A long, largely hydrophobic surface edged with acidic residues poses a mixed chemical problem: a binder has to cover aliphatic and aromatic side chains on several helices while leaving the nearby carboxylates either solvated or paired. The surface considered here belongs to a Suppressor of forked domain-containing protein from Mesangiospermae, and its partner is a 64-residue minibinder.

The target sequence, which may represent a single domain, is: MAVISCILRCYIRFIRKVNDKKGMEGQEETRKAFDFMLNCVGADIASGPVWMEYIAFLKSLPAINGQEESHRMTTVRKVYQKAIVTPTHHIEQLWKDYENFENSVSRQLAKGLISEYQPKYNSARAVYRERKKYVDEIDWNMLAEEMQWIAWKRLLSFEK

The starting binder is: MLKKLIKTVKRVFPKIFKKIEELSKKDGEAAGIYAKILEQSKRLKAVVVFALEHMKDYFEKQNN

Here is the predicted structure of the unmutated complex.
Amino acid sequence: MAVISCILRCYIRFIRKVNDKKGMEGQEETRKAFDFMLNCVGADIASGPVWMEYIAFLKSLPAINGQEESHRMTTVRKVYQKAIVTPTHHIEQLWKDYENFENSVSRQLAKGLISEYQPKYNSARAVYRERKKYVDEIDWNMLAEEMQWIAWKRLLSFEK
Amino acid sequence: MLKKLIKTVKRVFPKIFKKIEELSKKDGEAAGIYAKILEQSKRLKAVVVFALEHMKDYFEKQNN
């Protein structure tokens, strides 16, 4: 499972690096790539890095005025709210990140939103824990061993 | 180098699919869970292969 999460993360960082120099058109291509990946594998137990990087990307976008900043924060909130109810290996980290996000925007509003989503998150975490039992019976280590992933991981991150 | 990684992914994922199918037959009450895991694993293979091929094609153009 860690191998798959690493491959997805490496690809996302590759896409961001390639598009980073293209200005607004590159930002749109990156957003489209995230939408594509989340549509395909967003529900997969290994997809946590896609959610986390998408949120980081959205947070990095410029906002000229208060209206644009508010729209950006609303967009980020919507993505968090989908991620924290998706059973992935990173669901607990995403929940902590979401709590911190809402508290940083408005501590008063944060209480209501966290209370609303807490039971949905608890349910998704329980689904994750149950699904993980079945996923762990599958020998994903065979993939990591046959790929010689440790050597590949070093090569892929070297080009940063 | 990425060609070898792509070939390995294409070879190993079918073994994973077969294992999921075997587990599904042994545990009929969990068959629905395994069917979802299988579906997601097939989509995951497709995205992983696509991602690796995209990176491979990009780096091949940089070397040409």

Every structure, and every rise, fall or lack of change in binding, is estimated by computation rather than measured.

The binder initially lays two helices against the site. Helix 1 mainly follows the target from E137 to W152, while helix 2 runs from target Y134, past C40, to Y11 and F14. Each candidate is made from the running best, at first the starting design, and compared with it.

The first candidate, F50M+A51R+Y58L, sends computed binding sharply down. Binder M50 still meets target F36, and R51 hydrogen-bonds to target Y11 while reaching F36 and M37. However, binder L58 no longer reaches target V18, and binder H54 loses target F14. Reduced aromatic coverage or a charge among nonpolar groups could be responsible, but the changes cannot be separated.

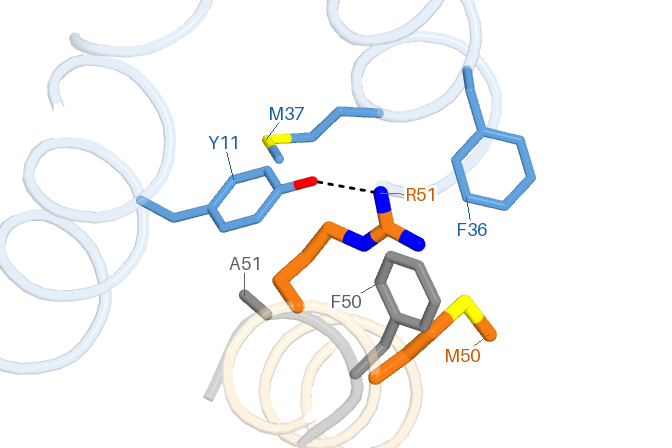
A51R and F50M are shown with target Y11, F36 and M37, with old side chains in gray, new ones in orange and target residues in blue. Only one of the repeated predictions is pictured each time, with dashes for its possible hydrogen bonds; the text goes by what most predictions agree on, which may be fewer bonds.

With T8I, computed binding is essentially unchanged. Isoleucine lies against target E146 and M147 as threonine does, so the extra hydrocarbon finds no new partner. Elsewhere, binder R43 loses its hydrogen bonds to the target backbone at N39 and C40. The change is not kept.

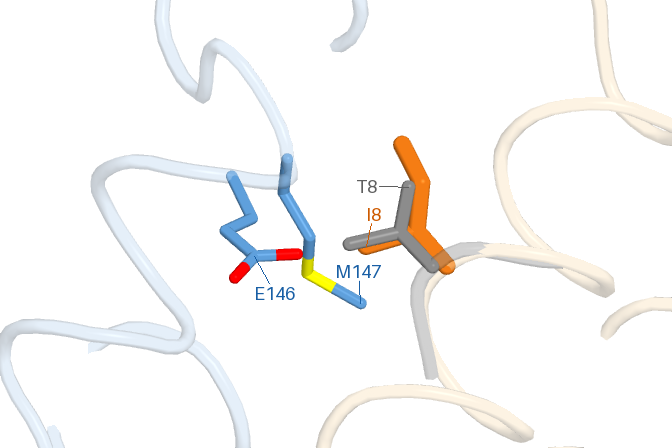
T8I is shown beside target E146 and M147.

M1F lowers computed binding by a wide margin. In the binder's terminal loop, methionine rests on target W152, whereas phenylalanine meets L155 instead. A rigid ring may fit here less readily than a flexible chain, although this exchange hardly explains so large a loss.

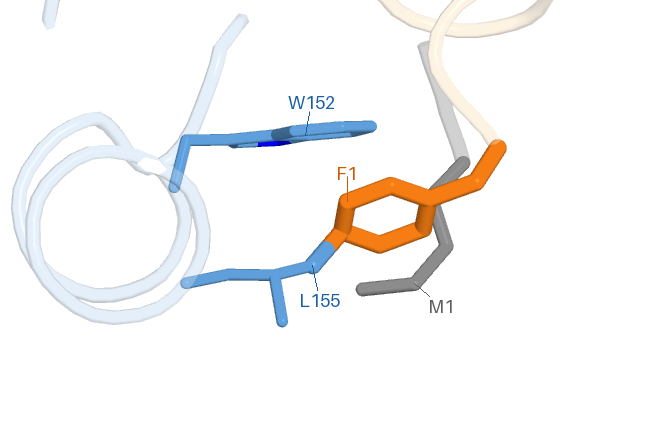
M1F appears with target W152 and L155.

Computed binding holds about level with L5M. Both side chains extend from helix 1 to target M147 and W152, which suggests that another nonpolar residue of similar size does the same job. Leucine stays.

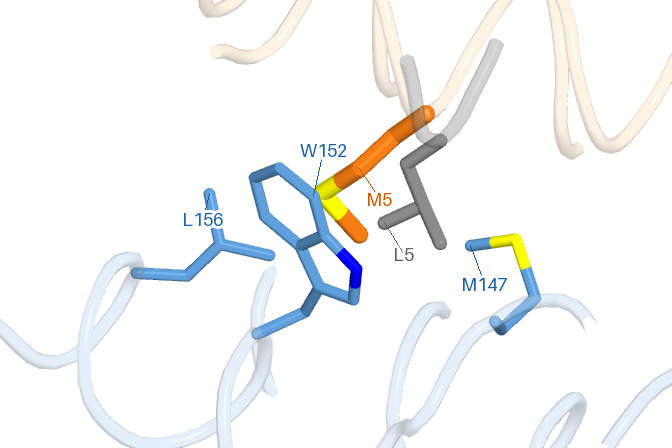
L5M is drawn with target M147, W152 and L156.

For L2R+M55A+Y58W, computed binding goes far down. The candidate cannot be placed reliably on the target, so its new contacts are unknown. Beforehand, binder L2 only grazes target W152, while M55 covers target Y11 and F14, and Y58 covers target F14 and V18. Shortening M55 plausibly uncovers this aromatic patch, though the added charge or larger ring may also contribute.

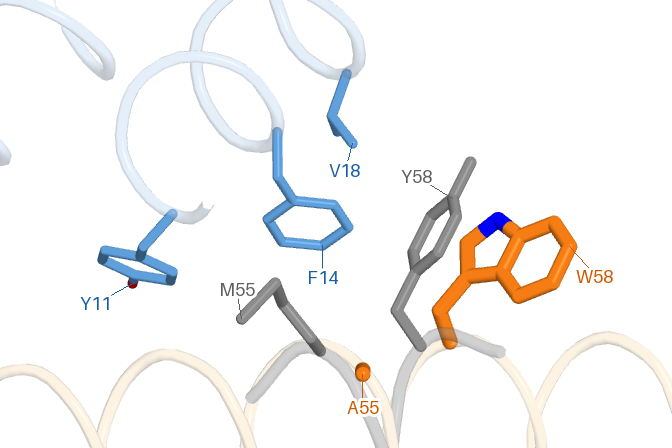
Y58W and M55A are overlaid on the earlier design's pose, beside target Y11, F14 and V18.

F50L makes little difference to computed binding. Leucine preserves the contact between helix 2 and target F36, implying that an aromatic ring is not essential here. The starting design remains the running best.

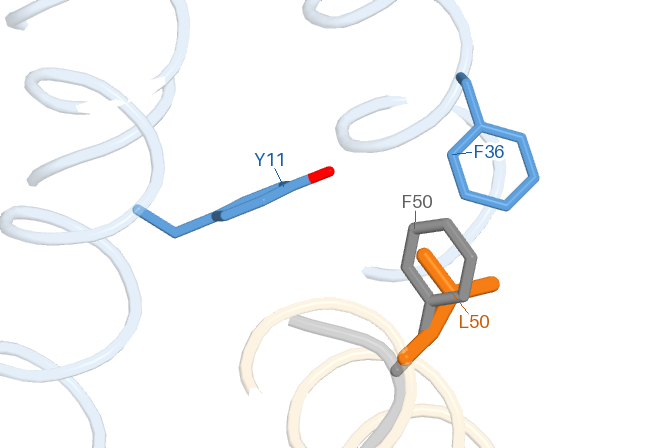
F50L is shown near target Y11 and F36.

With V9I+L44T+F59Y, computed binding goes up. Binder I9 keeps its contact with target M147, as Y59 does with target F14. In helix 2, L44 lies against target I4, whereas T44 meets target V41 and hydrogen-bonds to target D44. Binder Q40 also gains a hydrogen bond to the backbone of target C40. Threonine offers both a methyl and a hydroxyl group, which may suit this boundary between nonpolar and acidic surface, but its contribution is not isolated. All three changes pass into the new running best.

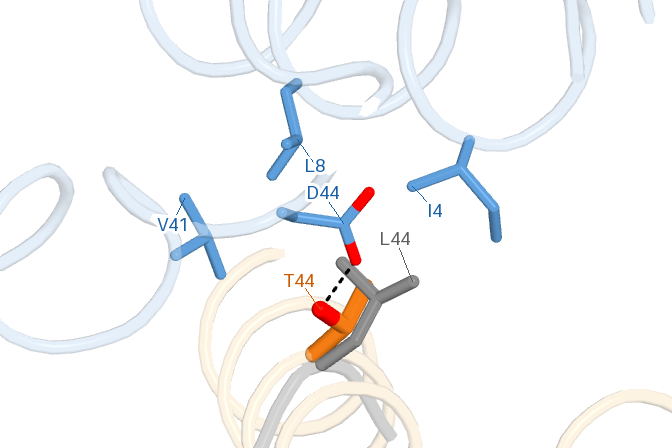
L44T is shown among target I4, L8, V41 and D44.

M1K+Y34W+H54D brings computed binding steeply down. Binder M1 has no persistent partner in the running best, and lysine only brushes target W152. Binder W34 extends from target Y134 to E137 and I138. Binder D54 preserves the hydrogen bond to target Y11 but gives up F14. A carboxylate beside aromatic rings may be costly to desolvate, although any of the changes could account for the decline.

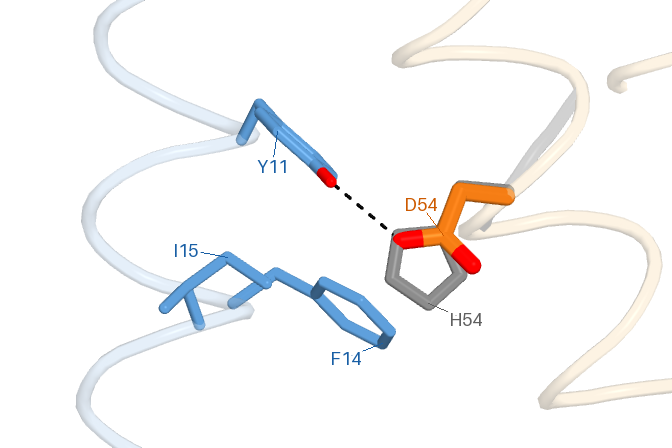
H54D appears beside target Y11, F14 and I15.

V12I+K19A+F50Y leaves computed binding about where it is. Binder I12 retains target L143 and E146, Y50 retains target F36, and A19 gives up only a glancing contact with target E137. The main packing is thus preserved, and the candidate is not adopted.

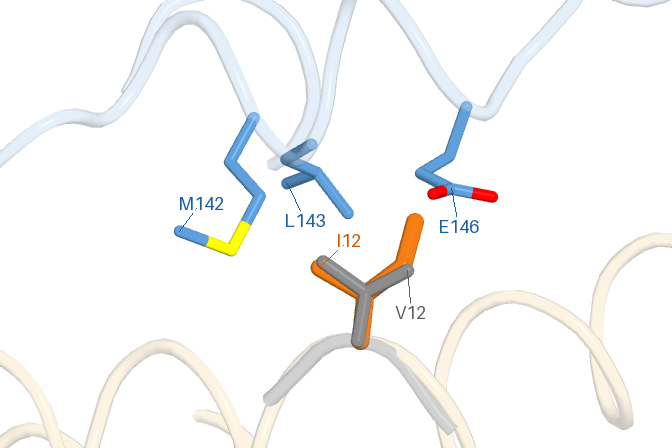
V12I is drawn with target M142, L143 and E146.

Computed binding falls heavily with L5E. Leucine rests on target M147 in the running best, while the glutamate variant has no dependable modelled placement. This particular side chain may hold its charge unfavorably close to nonpolar surface, but there are no new contacts with which to check that inference.

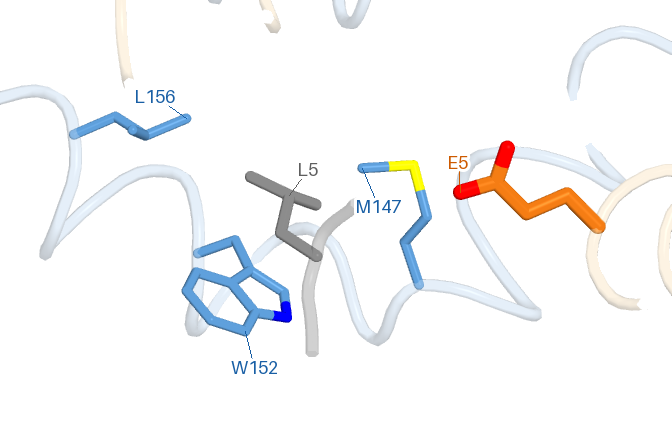
L5E is superimposed on the earlier design's pose, with target M147, W152 and L156.

Under I16Y+H54Q+Y58L, computed binding drops substantially. Binder position 16 trades target W140 and L143 for the target's M1 and I138. Binder Q54 still touches target Y11 but loses both the hydrogen bond and F14, L58 loses target V18, and I37 loses target R131. New contacts from the binder's amino-terminal end to target W152, L155 and E159 apparently fail to compensate for disruption along both helices.

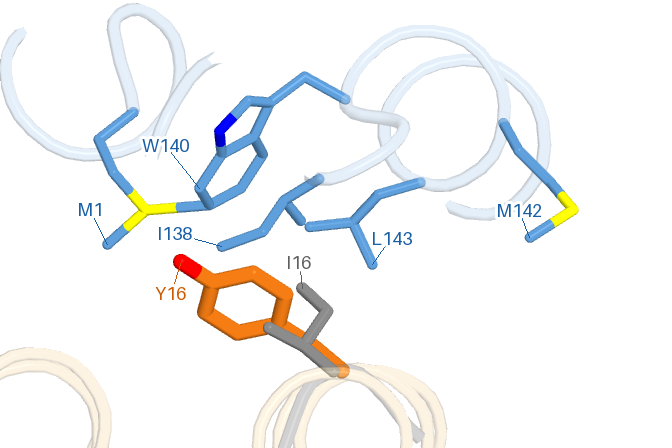
I16Y is shown with the target's M1, I138, W140, M142 and L143.

Q40N takes computed binding a long way down. Binder Q40 hydrogen-bonds to the backbone of target C40 and lies against A43 and D44, whereas asparagine makes no lasting contact. The binder shifts: its T44 gains target I4, but its I9, R11 and V12 lose their interactions with target M147, E146 and L143, respectively. Because the amide is retained and only a methylene is removed, reach seems to be the deciding property.

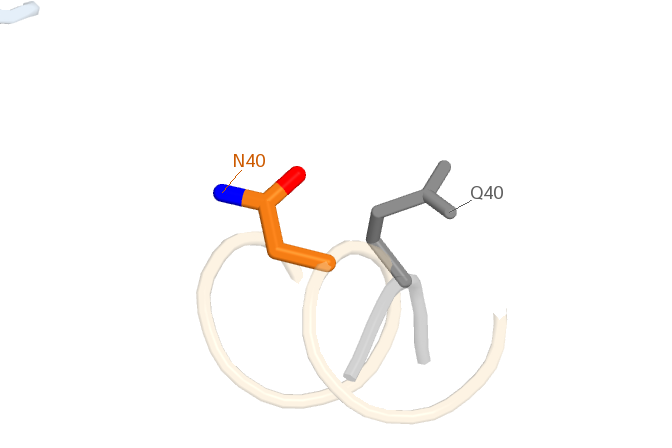
Q40N is shown with the old binder laid onto the new pose.

D27E+Y34N+Y58W produces a large decrease in computed binding, and no trustworthy arrangement of the complex emerges. In the running best, binder D27 skims target Y134, Y34 packs against that same ring, and Y58 covers target F14 and V18. Y58W again accompanies an uncertain placement, but it is not tested alone, and removing the ring at position 34 could matter as much.

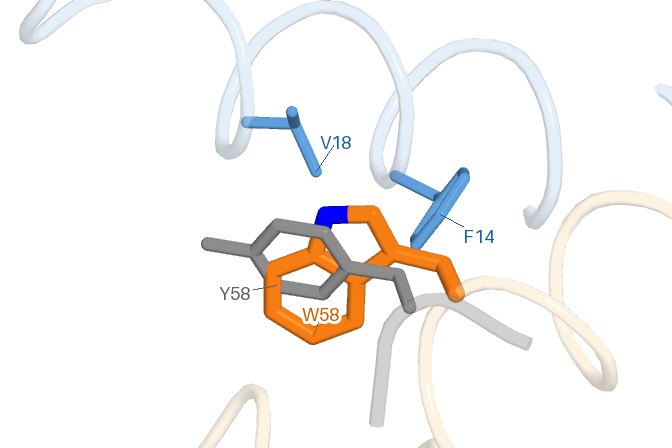
Y58W appears with target F14 and V18.

V47F moves computed binding up. From helix 2, valine reaches only target C40 and V41; phenylalanine keeps these and extends to L8, Y11, F36 and M37. Binder T44 also packs against target D44, while V48 loses target I4. The ring appears to fill a hydrophobic recess between target helices that valine leaves partly empty. This single change is carried forward into the running best.

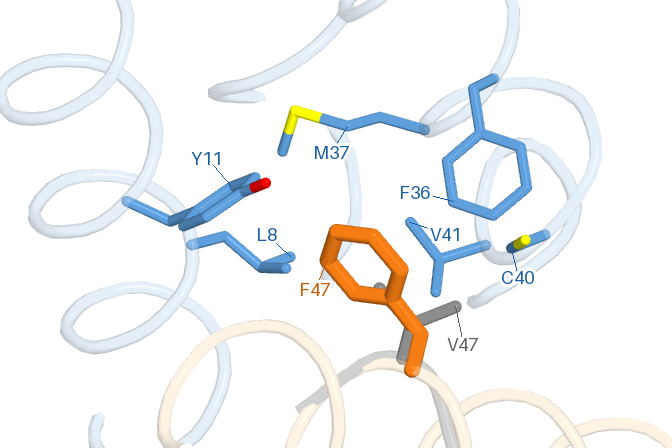
V47F is shown among target L8, Y11, F36, M37, C40 and V41.

With D27I, computed binding goes down sharply. The binder's loop aspartate has only a marginal contact with target Y134, and isoleucine has no stable one. Binder Y34 gains target I138, but L5, R11 and V12 lose their interactions with target M147, E146 and L143, respectively. Local contacts do not explain the result; aspartate may instead support a loop shape that positions helix 1.

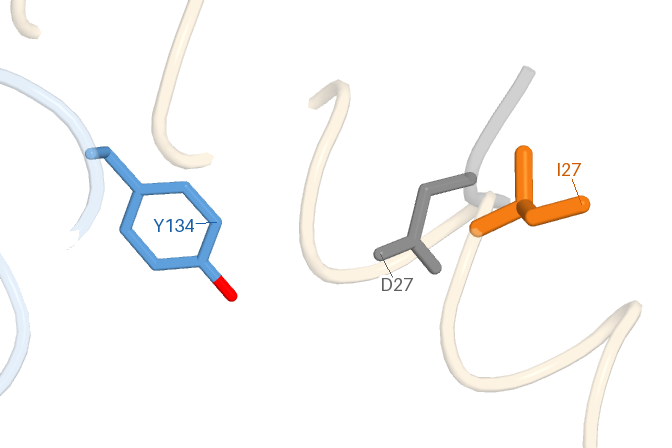
D27I is drawn beside target Y134.

L5D+V48M+Y59Q has no appreciable effect on computed binding. Binder D5 keeps target M147 and exchanges W152 and L156 for I150 and a salt bridge with R154. Binder M48 adds target I4, while Q59 leaves target F14 and only grazes S157 and F158. Binder F13 and L52 lose target I4 and I7, respectively, and K15 loses its salt bridge to target E146. Gains and losses may cancel, and the contrast with L5E suggests that an acid can be accommodated when it finds a counter-charge, though the accompanying changes may help. The running best stands.

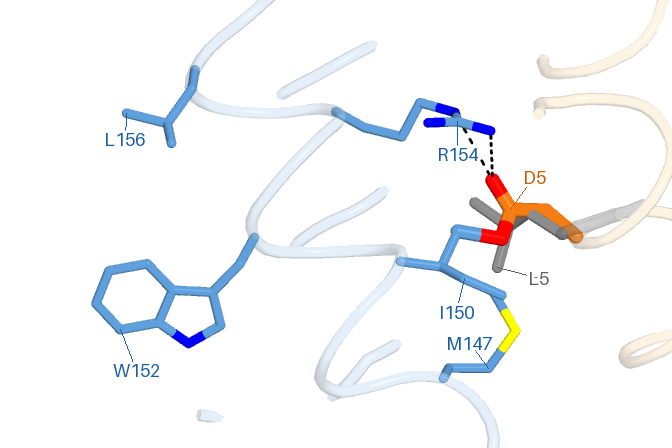
L5D is shown with target M147, I150, W152, R154 and L156.

Computed binding stays much the same with T8V+K45H+Y59F. Binder V8 adds target I150 to its contact with M147, position 45 remains without a regular partner, and F59 meets target F14 as tyrosine does. The hydroxyl groups at binder positions 8 and 59 therefore seem dispensable. None of these changes is retained.

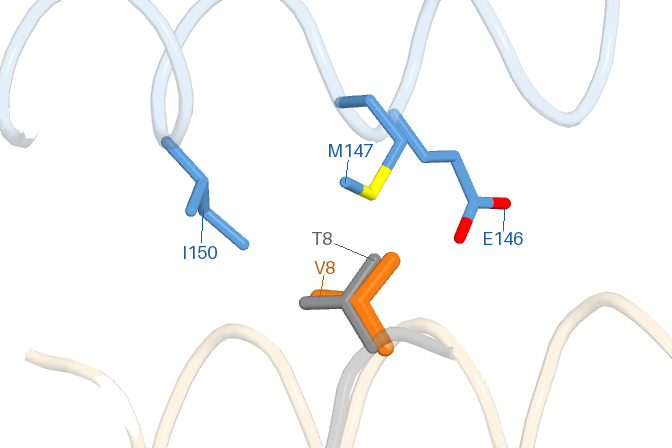
T8V appears beside target E146, M147 and I150.

The best design overall carries V9I+L44T+V47F+F59Y, with computed binding far above that of the start and a confidently predicted interface. Its sequence is: MLKKLIKTIKRVFPKIFKKIEELSKKDGEAAGIYAKILEQSKRTKAFVVFALEHMKDYYEKQNN

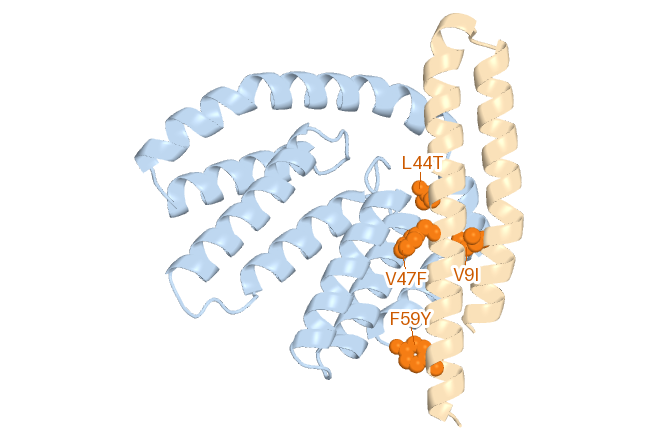
The whole final complex is shown with the target in pale blue, the binder in pale orange and side chains that differ from the start as orange spheres.

The predictions favor a binder that combines hydrophobic filling with well-placed polar groups in the middle of helix 2. The clearest evidence supports phenylalanine at binder position 47, reaching toward target L8, Y11 and F36, and glutamine at position 40, long enough to meet the backbone of target C40. Threonine at binder position 44 appears to suit target V41 and D44, although it is favored only as part of a combination.

On either side, the preferred design covers target Y11, F14 and V18 with binder H54, M55 and Y58, and target Y134 with binder Y34. Helix 1 presents nonpolar residues at positions 5, 9, 12 and 16 to the surface around target L143 and M147, while its R11 and K15 pair with target E146. Binder positions 8 and 50 tolerate modest substitutions. The predictions argue against shortening binder Q40, or placing isoleucine at 27, phenylalanine at 1 or glutamate at 5. With less certainty, since those changes come only in combination, they also discourage disturbing binder positions 16, 34, 54, 55 and 58.